A binder for this site has to cover an oily patch, built from leucine, valine and alanine side chains on two helices and a strand, while coping with the charged residues and loops around it. The target is a thymidylate kinase-like domain-containing protein from the Bacteria candidate phyla.

Target sequence: MKVGLFIVIYGINNIGKSTQATMLADALTASGLKAEYLKYPIYDLSPTGPQINEILRSGKKQEISEEEFQALYAKNRHDYQPRLCLQINDGVNIVAEDYTGTGLAWGWSKGADLEKLIVLNKGLLEPDVAILMDGERFLSGQETVHQHETNDELMDECRKKHLELAARFNWSVVNANQTQEEVHQDILKVVAERVKEIE

Starting minibinder, 84 residues: MLKEKIKKFIKKILKIAERVNDPSNKRWLYKFLVLVALYFKISKYSDDDDDDFIEEELIDLMKKLEKKFEKILEEEEEKEEKKK

This is the structural model for those sequences.
């Protein structure tokens, strides 16, 4: 049975997720509540953490299918879940950077079958609140667009998939193109509204 | 000031909530403690009519938590007496 809250922050890379997750957890601990920041995947959790880390950092082409790669992430989530549930049942509020939605967004963007990705994550603890940090792409300079077209195309596709998933799974969307404190305030308000809706 | 009253309130209720045995009641108390913390943090940032609204809602939440807490204590005491 859940006692603490499970809050997840989604978004594409380098949009401020770690900062915001930490700021939210710190706000709760400063008030006297138990709260912790958690980042998925859990890289030091064997066997999948090291496997994922090796694939990401080897510099070699990914030899397994995207569905197989996302299955490693899903297994990492499943393997950590007993520890997550113990903390939440002990009244610890968990603010996670990334989770199931991340695997759906990235895997789908890279051509994996979304419904298969959803099945991989069945039985995982559902967040009480899921937030998407969304920002408009930087569109300065035509020469910049040409130089980064392939990476920008994947990022743009992943941003679109995150927004589609937010609509499907009712994630709250927050504008990331603000100061850190303005984003933090929007997150506080979104979390408060969603927590009020919990029965 | 209000900040110190909020921290003392959260600390007091959290100690009691940790000892509540019914999972549903425990979660309800923890949920509202989170709301109290969030609304206080939000109110410290706003300076206008939104501040007044947030403070009123915070006070209302604290009153509801205290009233719910009294019911939870009665339920826990009744269960403990039946076991004796």
């Amino acid at each position: 049975m859940k006692v603490g809250l499970f809050i997840v922050i989604y978004g594409i890379n380098n949009i401020g997720k770690s900062t915001q997750a930490t700021m939210l957890a710190d706000a709760l601990t400063a008030s006297g509540l138990k709260a912790e920041y958690l980042k998925y995947p859990i890289y030091d959790l064997s066997p999948t953490g090291p496997q994922i880390n090796e694939i990401l950092r080897s510099g070699k082409k990914q030899e397994i299918s995207e569905e197989e790669f996302q299955a490693l992430y899903a297994k990492n989530r499943h393997d950590y879940q007993p520890r997550l549930c113990l903390q939440i049942n002990d009244g610890v509020n968990i603010v996670a950077e990334d989770y199931t939605g991340t695997g759906l967004a990235w895997g789908w963007s890279k051509g994996a079958d979304l419904e298969k990705l959803i099945v991989l994550n069945k039985g995982l603890l559902e967040p009480d609140v899921a937030i998407l940090m969304d920002g408009e792409r930087f569109l300065s300079g035509q020469e910049t667009v040409h130089q980064h077209e392939t990476n920008d195309e994947l990022m743009d596709e992943c941003r679109k998939k995150h927004l589609e998933l937010a609509a499907r799974f009712n994630w709250s969307v927050v504008n990331a193109n603000q100061t850190q404190e303005e984003v933090h305030q929007d997150i506080l308000k979104v979390v408060a509204e969603r927590v009020k809706e919990i029965e | 000031m209000l900040k110190e009253k909020i921290k003392k309130f959260i600390k007091k209720i959290l100690k009691i909530a940790e000892r509540v045995n019914d999972p549903s009641n425990k979660r309800w108390l923890y949920k509202f403690l989170v709301l109290v913390a969030l609304y206080f943090k939000i109110s410290k940032y706003s300076d206008d009519d939104d501040d007044d609204f947030i403070e009123e809602e915070l006070i209302d939440l604290m009153k509801k938590l205290e009233k719910k807490f009294e019911k939870i204590l009665e339920e826990e005491e009744e269960k403990e007496e039946k076991k004796k």

The binder lays its second helix across the site, from P23 beside the target's N-terminus to Y45 against target E181 and Q185, with I10 and L14 of its first helix alongside. All structures and binding verdicts here come from computation, not experiment. Each mutant is built on the incumbent, the best design so far, and compared with it.

## Mutant 1: positions 40, 42 and 57

We begin with F40L, I42L and E57I, which together outperform the starting design in silico. L42 rests on target L188 and K189, as the isoleucine did, while L40 newly grazes target S31 and position 57 stays off the interface. Binder Y45 gains a hydrogen bond to target E181 and contact with H184, although binder L14 loosens from target L33. The helix end may sit better, but no single mutation can take the credit. All three carry forward.

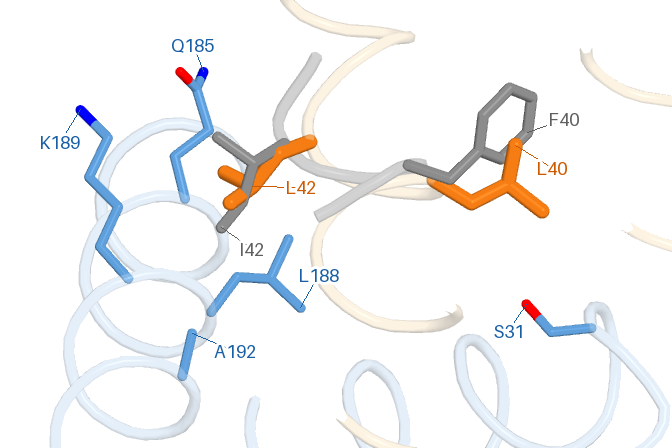
I42L and F40L near target S31, L188 and K189, with old side chains in gray, new ones in orange and target residues in blue. Here and below, any dashes link polar atoms that lie close in one sampled model; the text follows the consensus of the predictions, so the two can differ.

## Mutant 2: positions 14, 34 and 39

With L14F, V34L and Y39E, predicted affinity falls sharply. F14 moves onto target K34, and E39 replaces the tyrosine's packing and hydrogen bond with a salt bridge to target K196. Binder L34 reaches beyond target L5 to L28, L33 and V195, yet binder R27 loses its hold on target K2 and G4. Perhaps the larger leucine props the helix away from the surface.

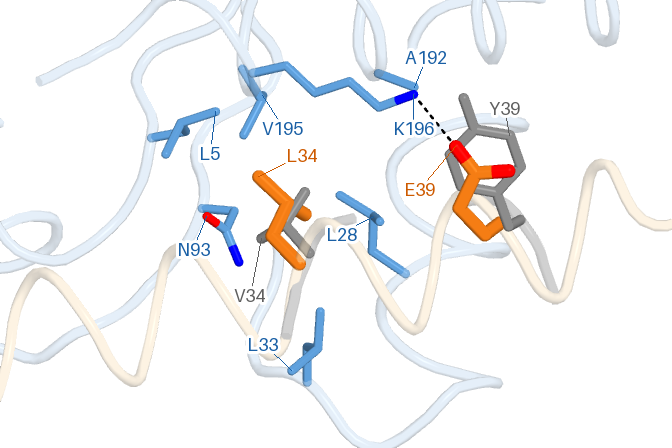
V34L and Y39E with target L5, L28, L33, V195 and K196.

## Mutant 3: positions 14 and 42

L14R with L42Y is predicted to weaken binding. R14 forms a hydrogen bond to the backbone of target G32 but brings its positive charge close to target K34. Y42 keeps target L188 and lets go of K189. Either the repulsion or the ring's fit could be responsible.

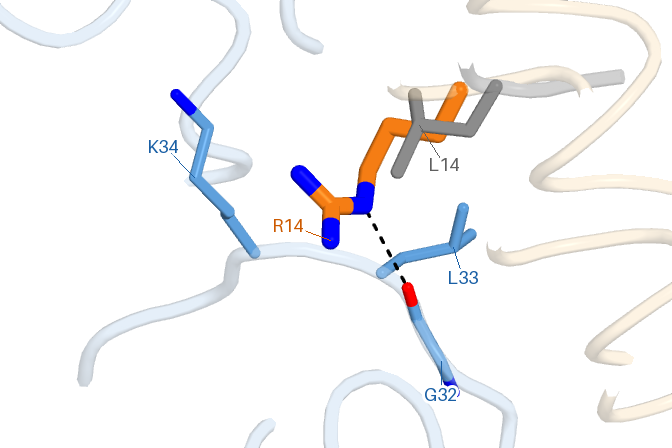
L14R beside target G32, L33 and K34.

## Mutant 4: positions 31, 33 and 45

The modelled interface deteriorates badly under K31A, L33F and Y45N, and no reliable pose emerges. In the incumbent, binder K31 lies on target V195 and I198, binder L33 on target L33, and Y45 on target E181, H184 and Q185. Shortening two of these side chains probably removes support at widely separated points.

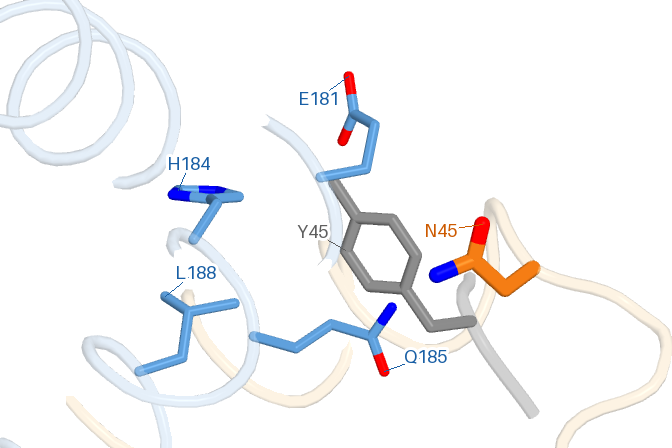
Y45N overlaid on the earlier design's pose, near target E181, H184, Q185 and L188.

## Mutant 5: positions 31 and 34

K31F and V34A underperform by a wide margin in silico, and the binder cannot be placed with confidence. Alanine may be too short to reach target L5 as valine does, and a rigid ring may not follow the lysine's path over target V195 and I198.

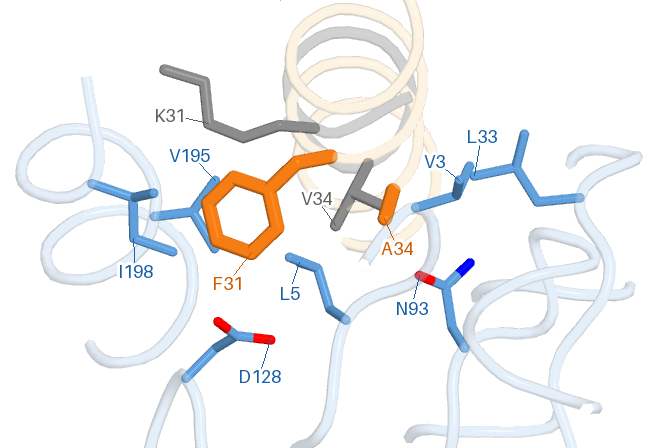
K31F and V34A superimposed on the earlier pose, with target L5, V195 and I198.

## Mutant 6: positions 28, 33 and 41

For W28K, L33F and K41V, predicted affinity drops steeply. Position 28 makes no lasting contact before or after, and V41 retains the lysine's partners, target A27 and L188. F33 only brushes target L33, which binder I10 also leaves, and binder L35 and Y39 lose packing. The ring may disturb the seating, though losing tryptophan could also affect the binder's own fold.

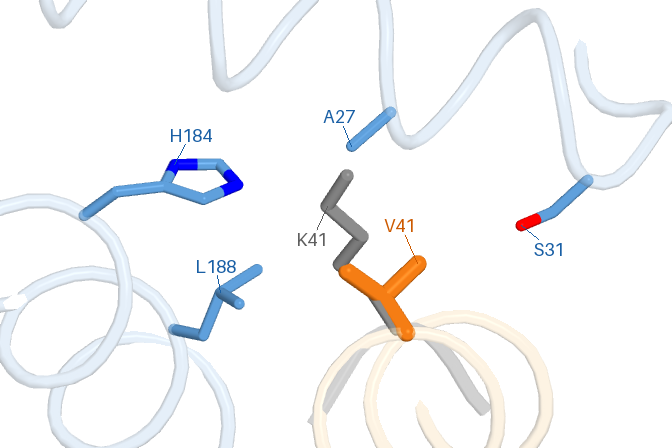
K41V with target A27, S31, H184 and L188.

## Mutant 7: positions 27, 35 and 42

Introducing R27Y, L35Y and L42F is predicted to weaken binding severely, leaving no trustworthy pose. The incumbent's R27 forms a salt bridge with target D128 and a hydrogen bond to the backbone of target G4, and tyrosine cannot supply that charge. The other two rings replace leucines lying against the target's last helix, where room may be limited.

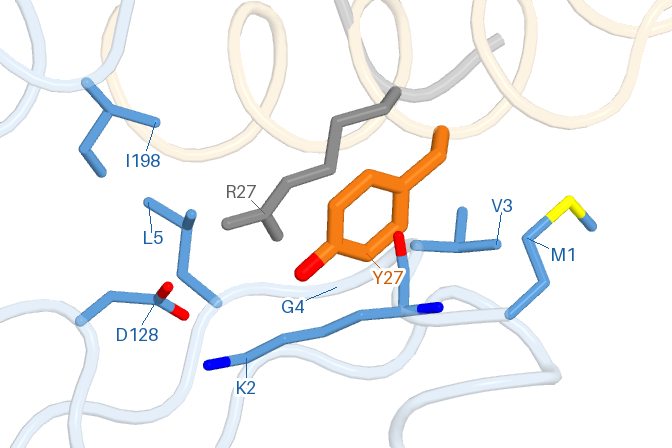
R27Y laid onto the earlier pose, near target K2, V3, G4 and D128.

## Mutant 8: positions 30 and 37

Y30G with A37L underperforms in silico. Glycine gives up the tyrosine's contact with target V3 and G91, and it generally destabilizes helices. L37 presses on target S31 and L33, which alanine only skimmed, but binder Y39 loses its hydrogen bond to target K196 and Y45 leaves target H184. Added bulk may shift the helix.

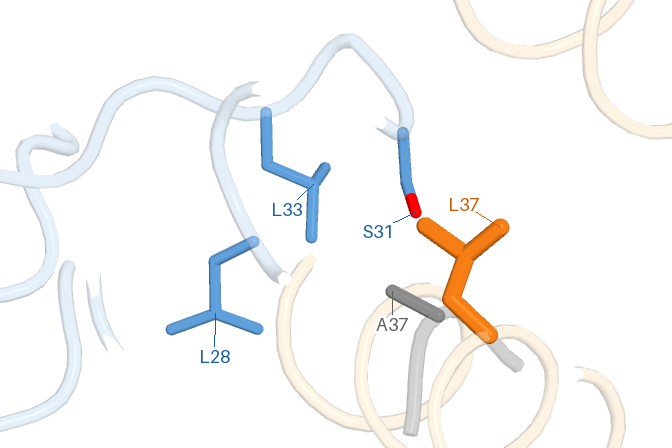
A37L next to target L28, S31 and L33.

## Mutant 9: positions 38 and 78

The modelled interface improves with L38V and E78I. The smaller V38 keeps target V191 and A192 and adds L188. Binder L14 settles back onto target L33, while L35 gives up target V195. Since position 78 stays clear of the target, a closer fit at 38 is the likelier explanation, though it is not tested alone. Both mutations join the incumbent.

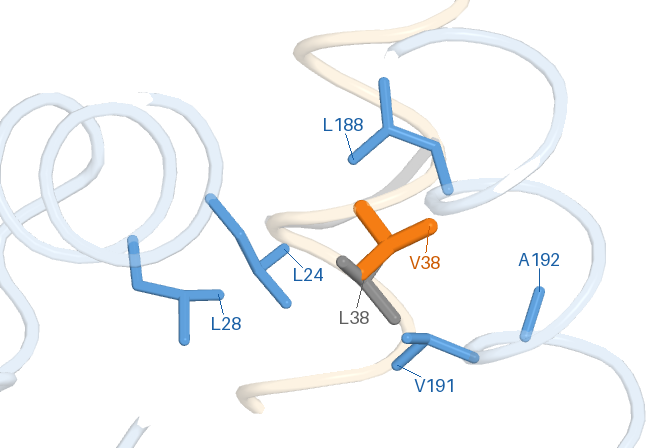
L38V among target L28, L188, V191 and A192.

## Mutant 10: positions 4 and 30

E4A and Y30N leave predicted affinity about level. Position 4 lies outside the interface. N30 exchanges the ring's packing on target V3 and G91 for hydrogen bonds to target N93 and the V3 backbone, while binder R27 loses its own bond to that backbone. It looks like an even trade, and the incumbent stays.

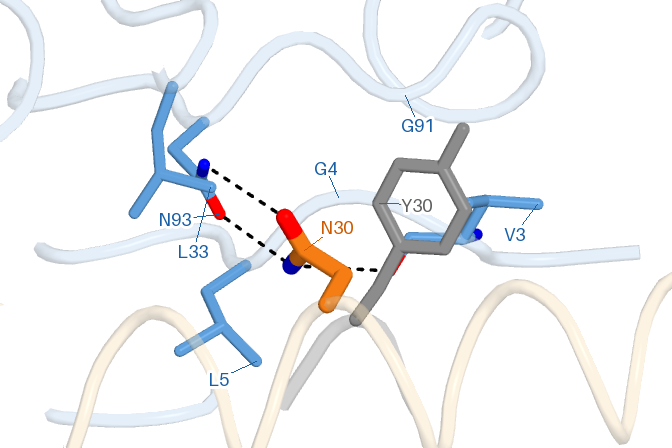
Y30N with target V3, G91 and N93.

## Mutant 11: positions 34 and 37

Pairing V34A with A37L makes the modelled interface far poorer, with no dependable placement. A37L still allowed a pose in mutant 8, whereas both mutants carrying V34A lack one. Suspicion therefore falls on the loss of valine against target L5.

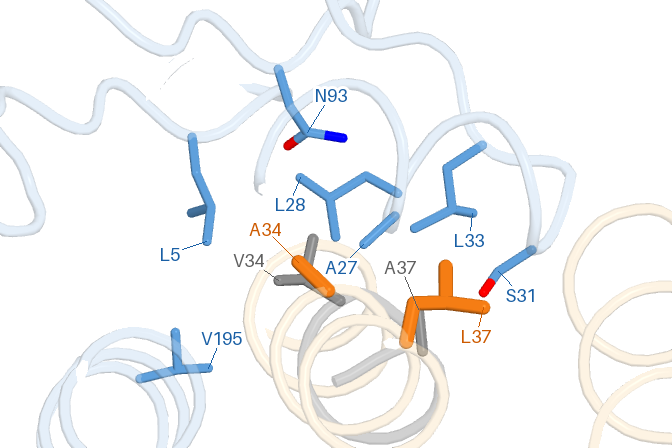
V34A and A37L overlaid on the earlier pose, near target L5, S31 and L33.

## Mutant 12: positions 7 and 30

K7L with Y30N performs on a par with the incumbent in silico. L7 leans on target S31, where the lysine only grazed target A30, and N30 again bonds to target N93 and the V3 backbone. The repeat suggests that polar contacts can stand in for the ring at 30. Neither mutation is kept.

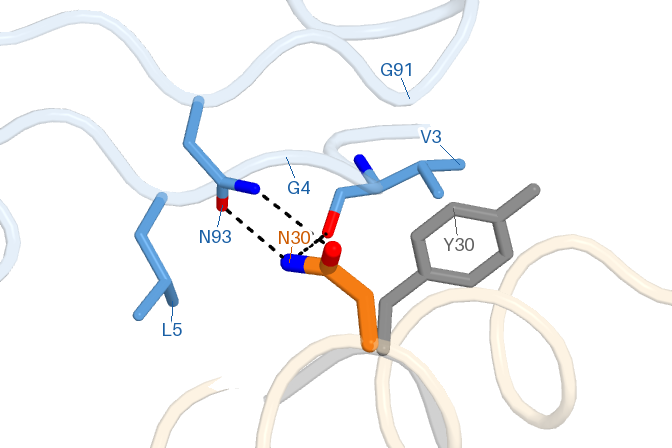
Y30N beside target V3, G4 and N93.

## Mutant 13: positions 26 and 45

Predicted affinity falls with K26R and Y45H. R26 only skims target V3, on which the lysine rested. H45 preserves the hydrogen bond to target E181 but loses H184, and binder V38 slips off target V191. The hydrogen bond may be only part of what tyrosine offers.

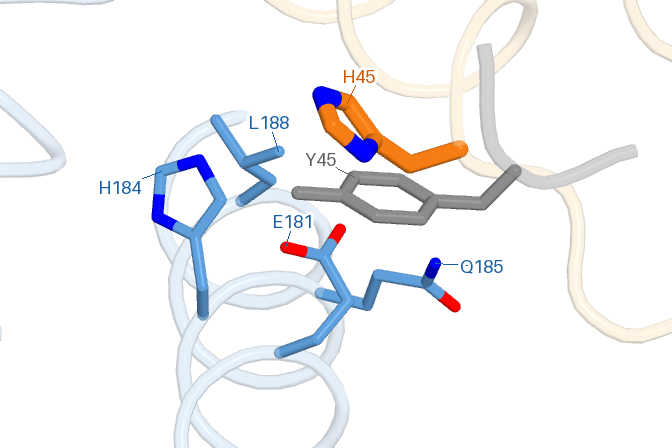
Y45H with target E181, H184 and Q185.

## Mutant 14: positions 7, 34 and 37

K7I, V34Y and A37Y underperform heavily in silico and yield no credible pose. Two large rings replace small side chains facing target L5, L28, S31 and L33, so crowding is a reasonable guess. Position 7 had only a glancing contact with target A30.

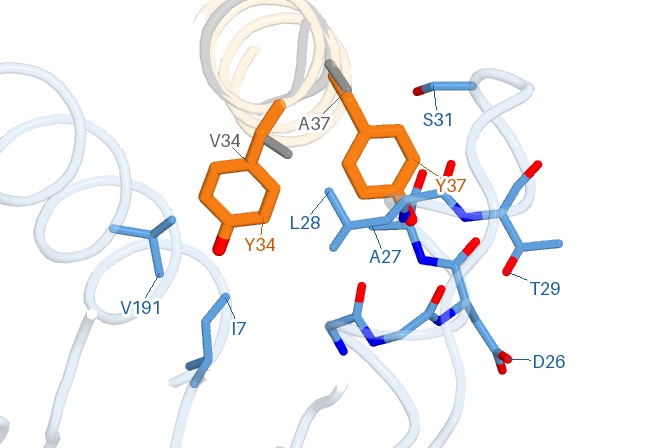
V34Y and A37Y superimposed on the earlier pose, with target L24, A27, L28 and S31.

## Mutant 15: positions 40 and 42

L40F and L42K are predicted to weaken binding greatly. The restored F40 loses the light touch on target S31. K42 forms hydrogen bonds to target Q185 and keeps L188 but leaves K189, while binder I10 and L14 lose contacts with target S31 and L33, respectively. Even a new salt bridge from binder D50 to target K189 does not compensate, suggesting that a charge suits position 42 poorly.

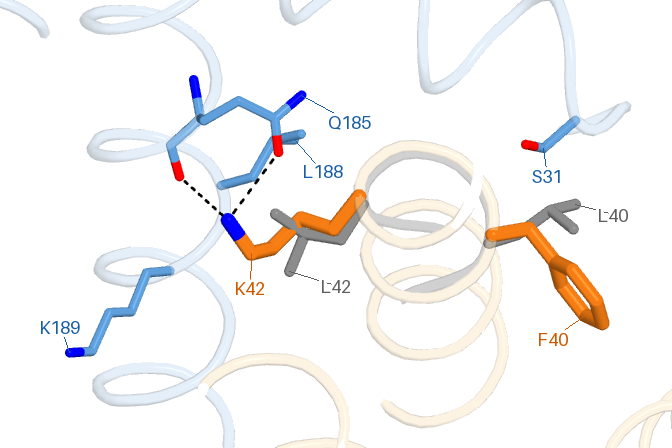
L40F and L42K near target S31, Q185, L188 and K189.

## Mutant 16: positions 27, 33 and 45

With R27N, L33I and Y45W, the modelled interface deteriorates sharply. N27 bonds to the backbone of target K2 but forfeits the D128 salt bridge and the backbone bonds to target V3 and G4. Binder I33 still meets target L33, while W45 loses target H184 and the hydrogen bond to E181. Both ends of the helix probably suffer.

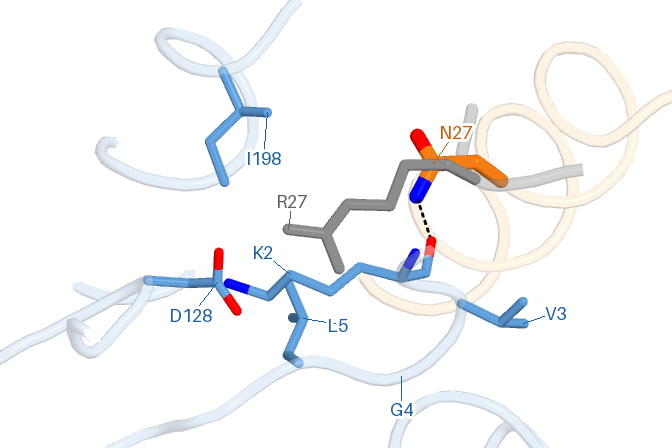
R27N with target K2, V3, G4 and D128.

## Mutant 17: positions 26, 40 and 45

The combination of K26R, L40E and Y45K lowers predicted affinity. R26 stays on target V3, and E40 grazes target S31 as the leucine did. K45 retains only target Q185, forming no salt bridge with E181 despite the opposite charge. Losing the tyrosine is the most visible cost.

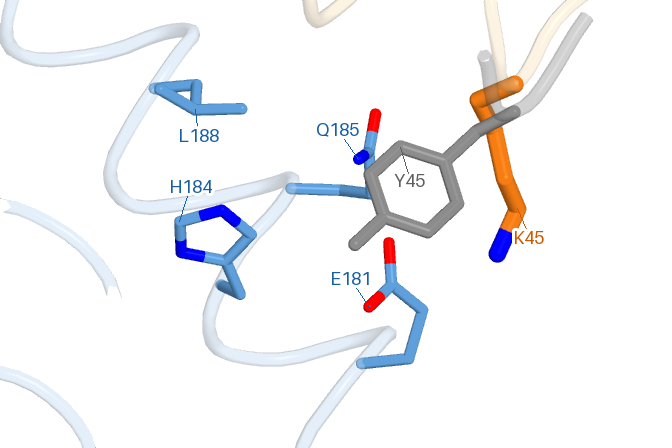
Y45K near target E181, H184, Q185 and L188.

## What the target asks of a binder

The best design is mutant 9, which carries L38V, F40L, I42L, E57I and E78I. It outperforms the start in silico, and its interface is predicted with confidence.

Final sequence: MLKEKIKKFIKKILKIAERVNDPSNKRWLYKFLVLVAVYLKLSKYSDDDDDDFIEEILIDLMKKLEKKFEKILEEEEIKEEKKK

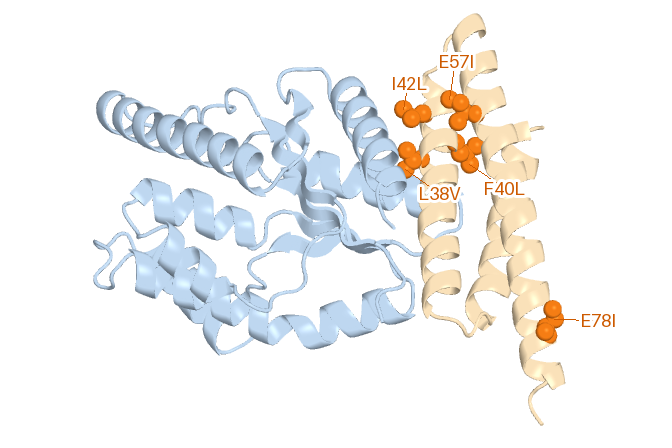
The final complex, with the target in pale blue, the binder in pale orange and side chains that differ from the start as orange spheres.

Because mutations always come in groups, each positional preference is an inference. The predictions favor modest aliphatic side chains along the middle of the binder's second helix: V34 on target L5, L33 on target L33, L35 on target A192, V38 among target L188, V191 and A192, and L42 over target L188 and K189. Position 37 seems best left small.

Around that core, they favor side chains that combine packing with polar bonds: R27 to target D128 and the V3 and G4 backbone, K31 to target I198, Y39 to target K196, and Y45 to target E181 while lying on H184. Position 30 accepts either tyrosine or asparagine.

The models argue against aromatic rings in the aliphatic core, resizing V34, lysine at 42, and replacing R27 or Y45. Additional contacts often accompany a poorer prediction here, so what appears to count is how well the whole helix sits.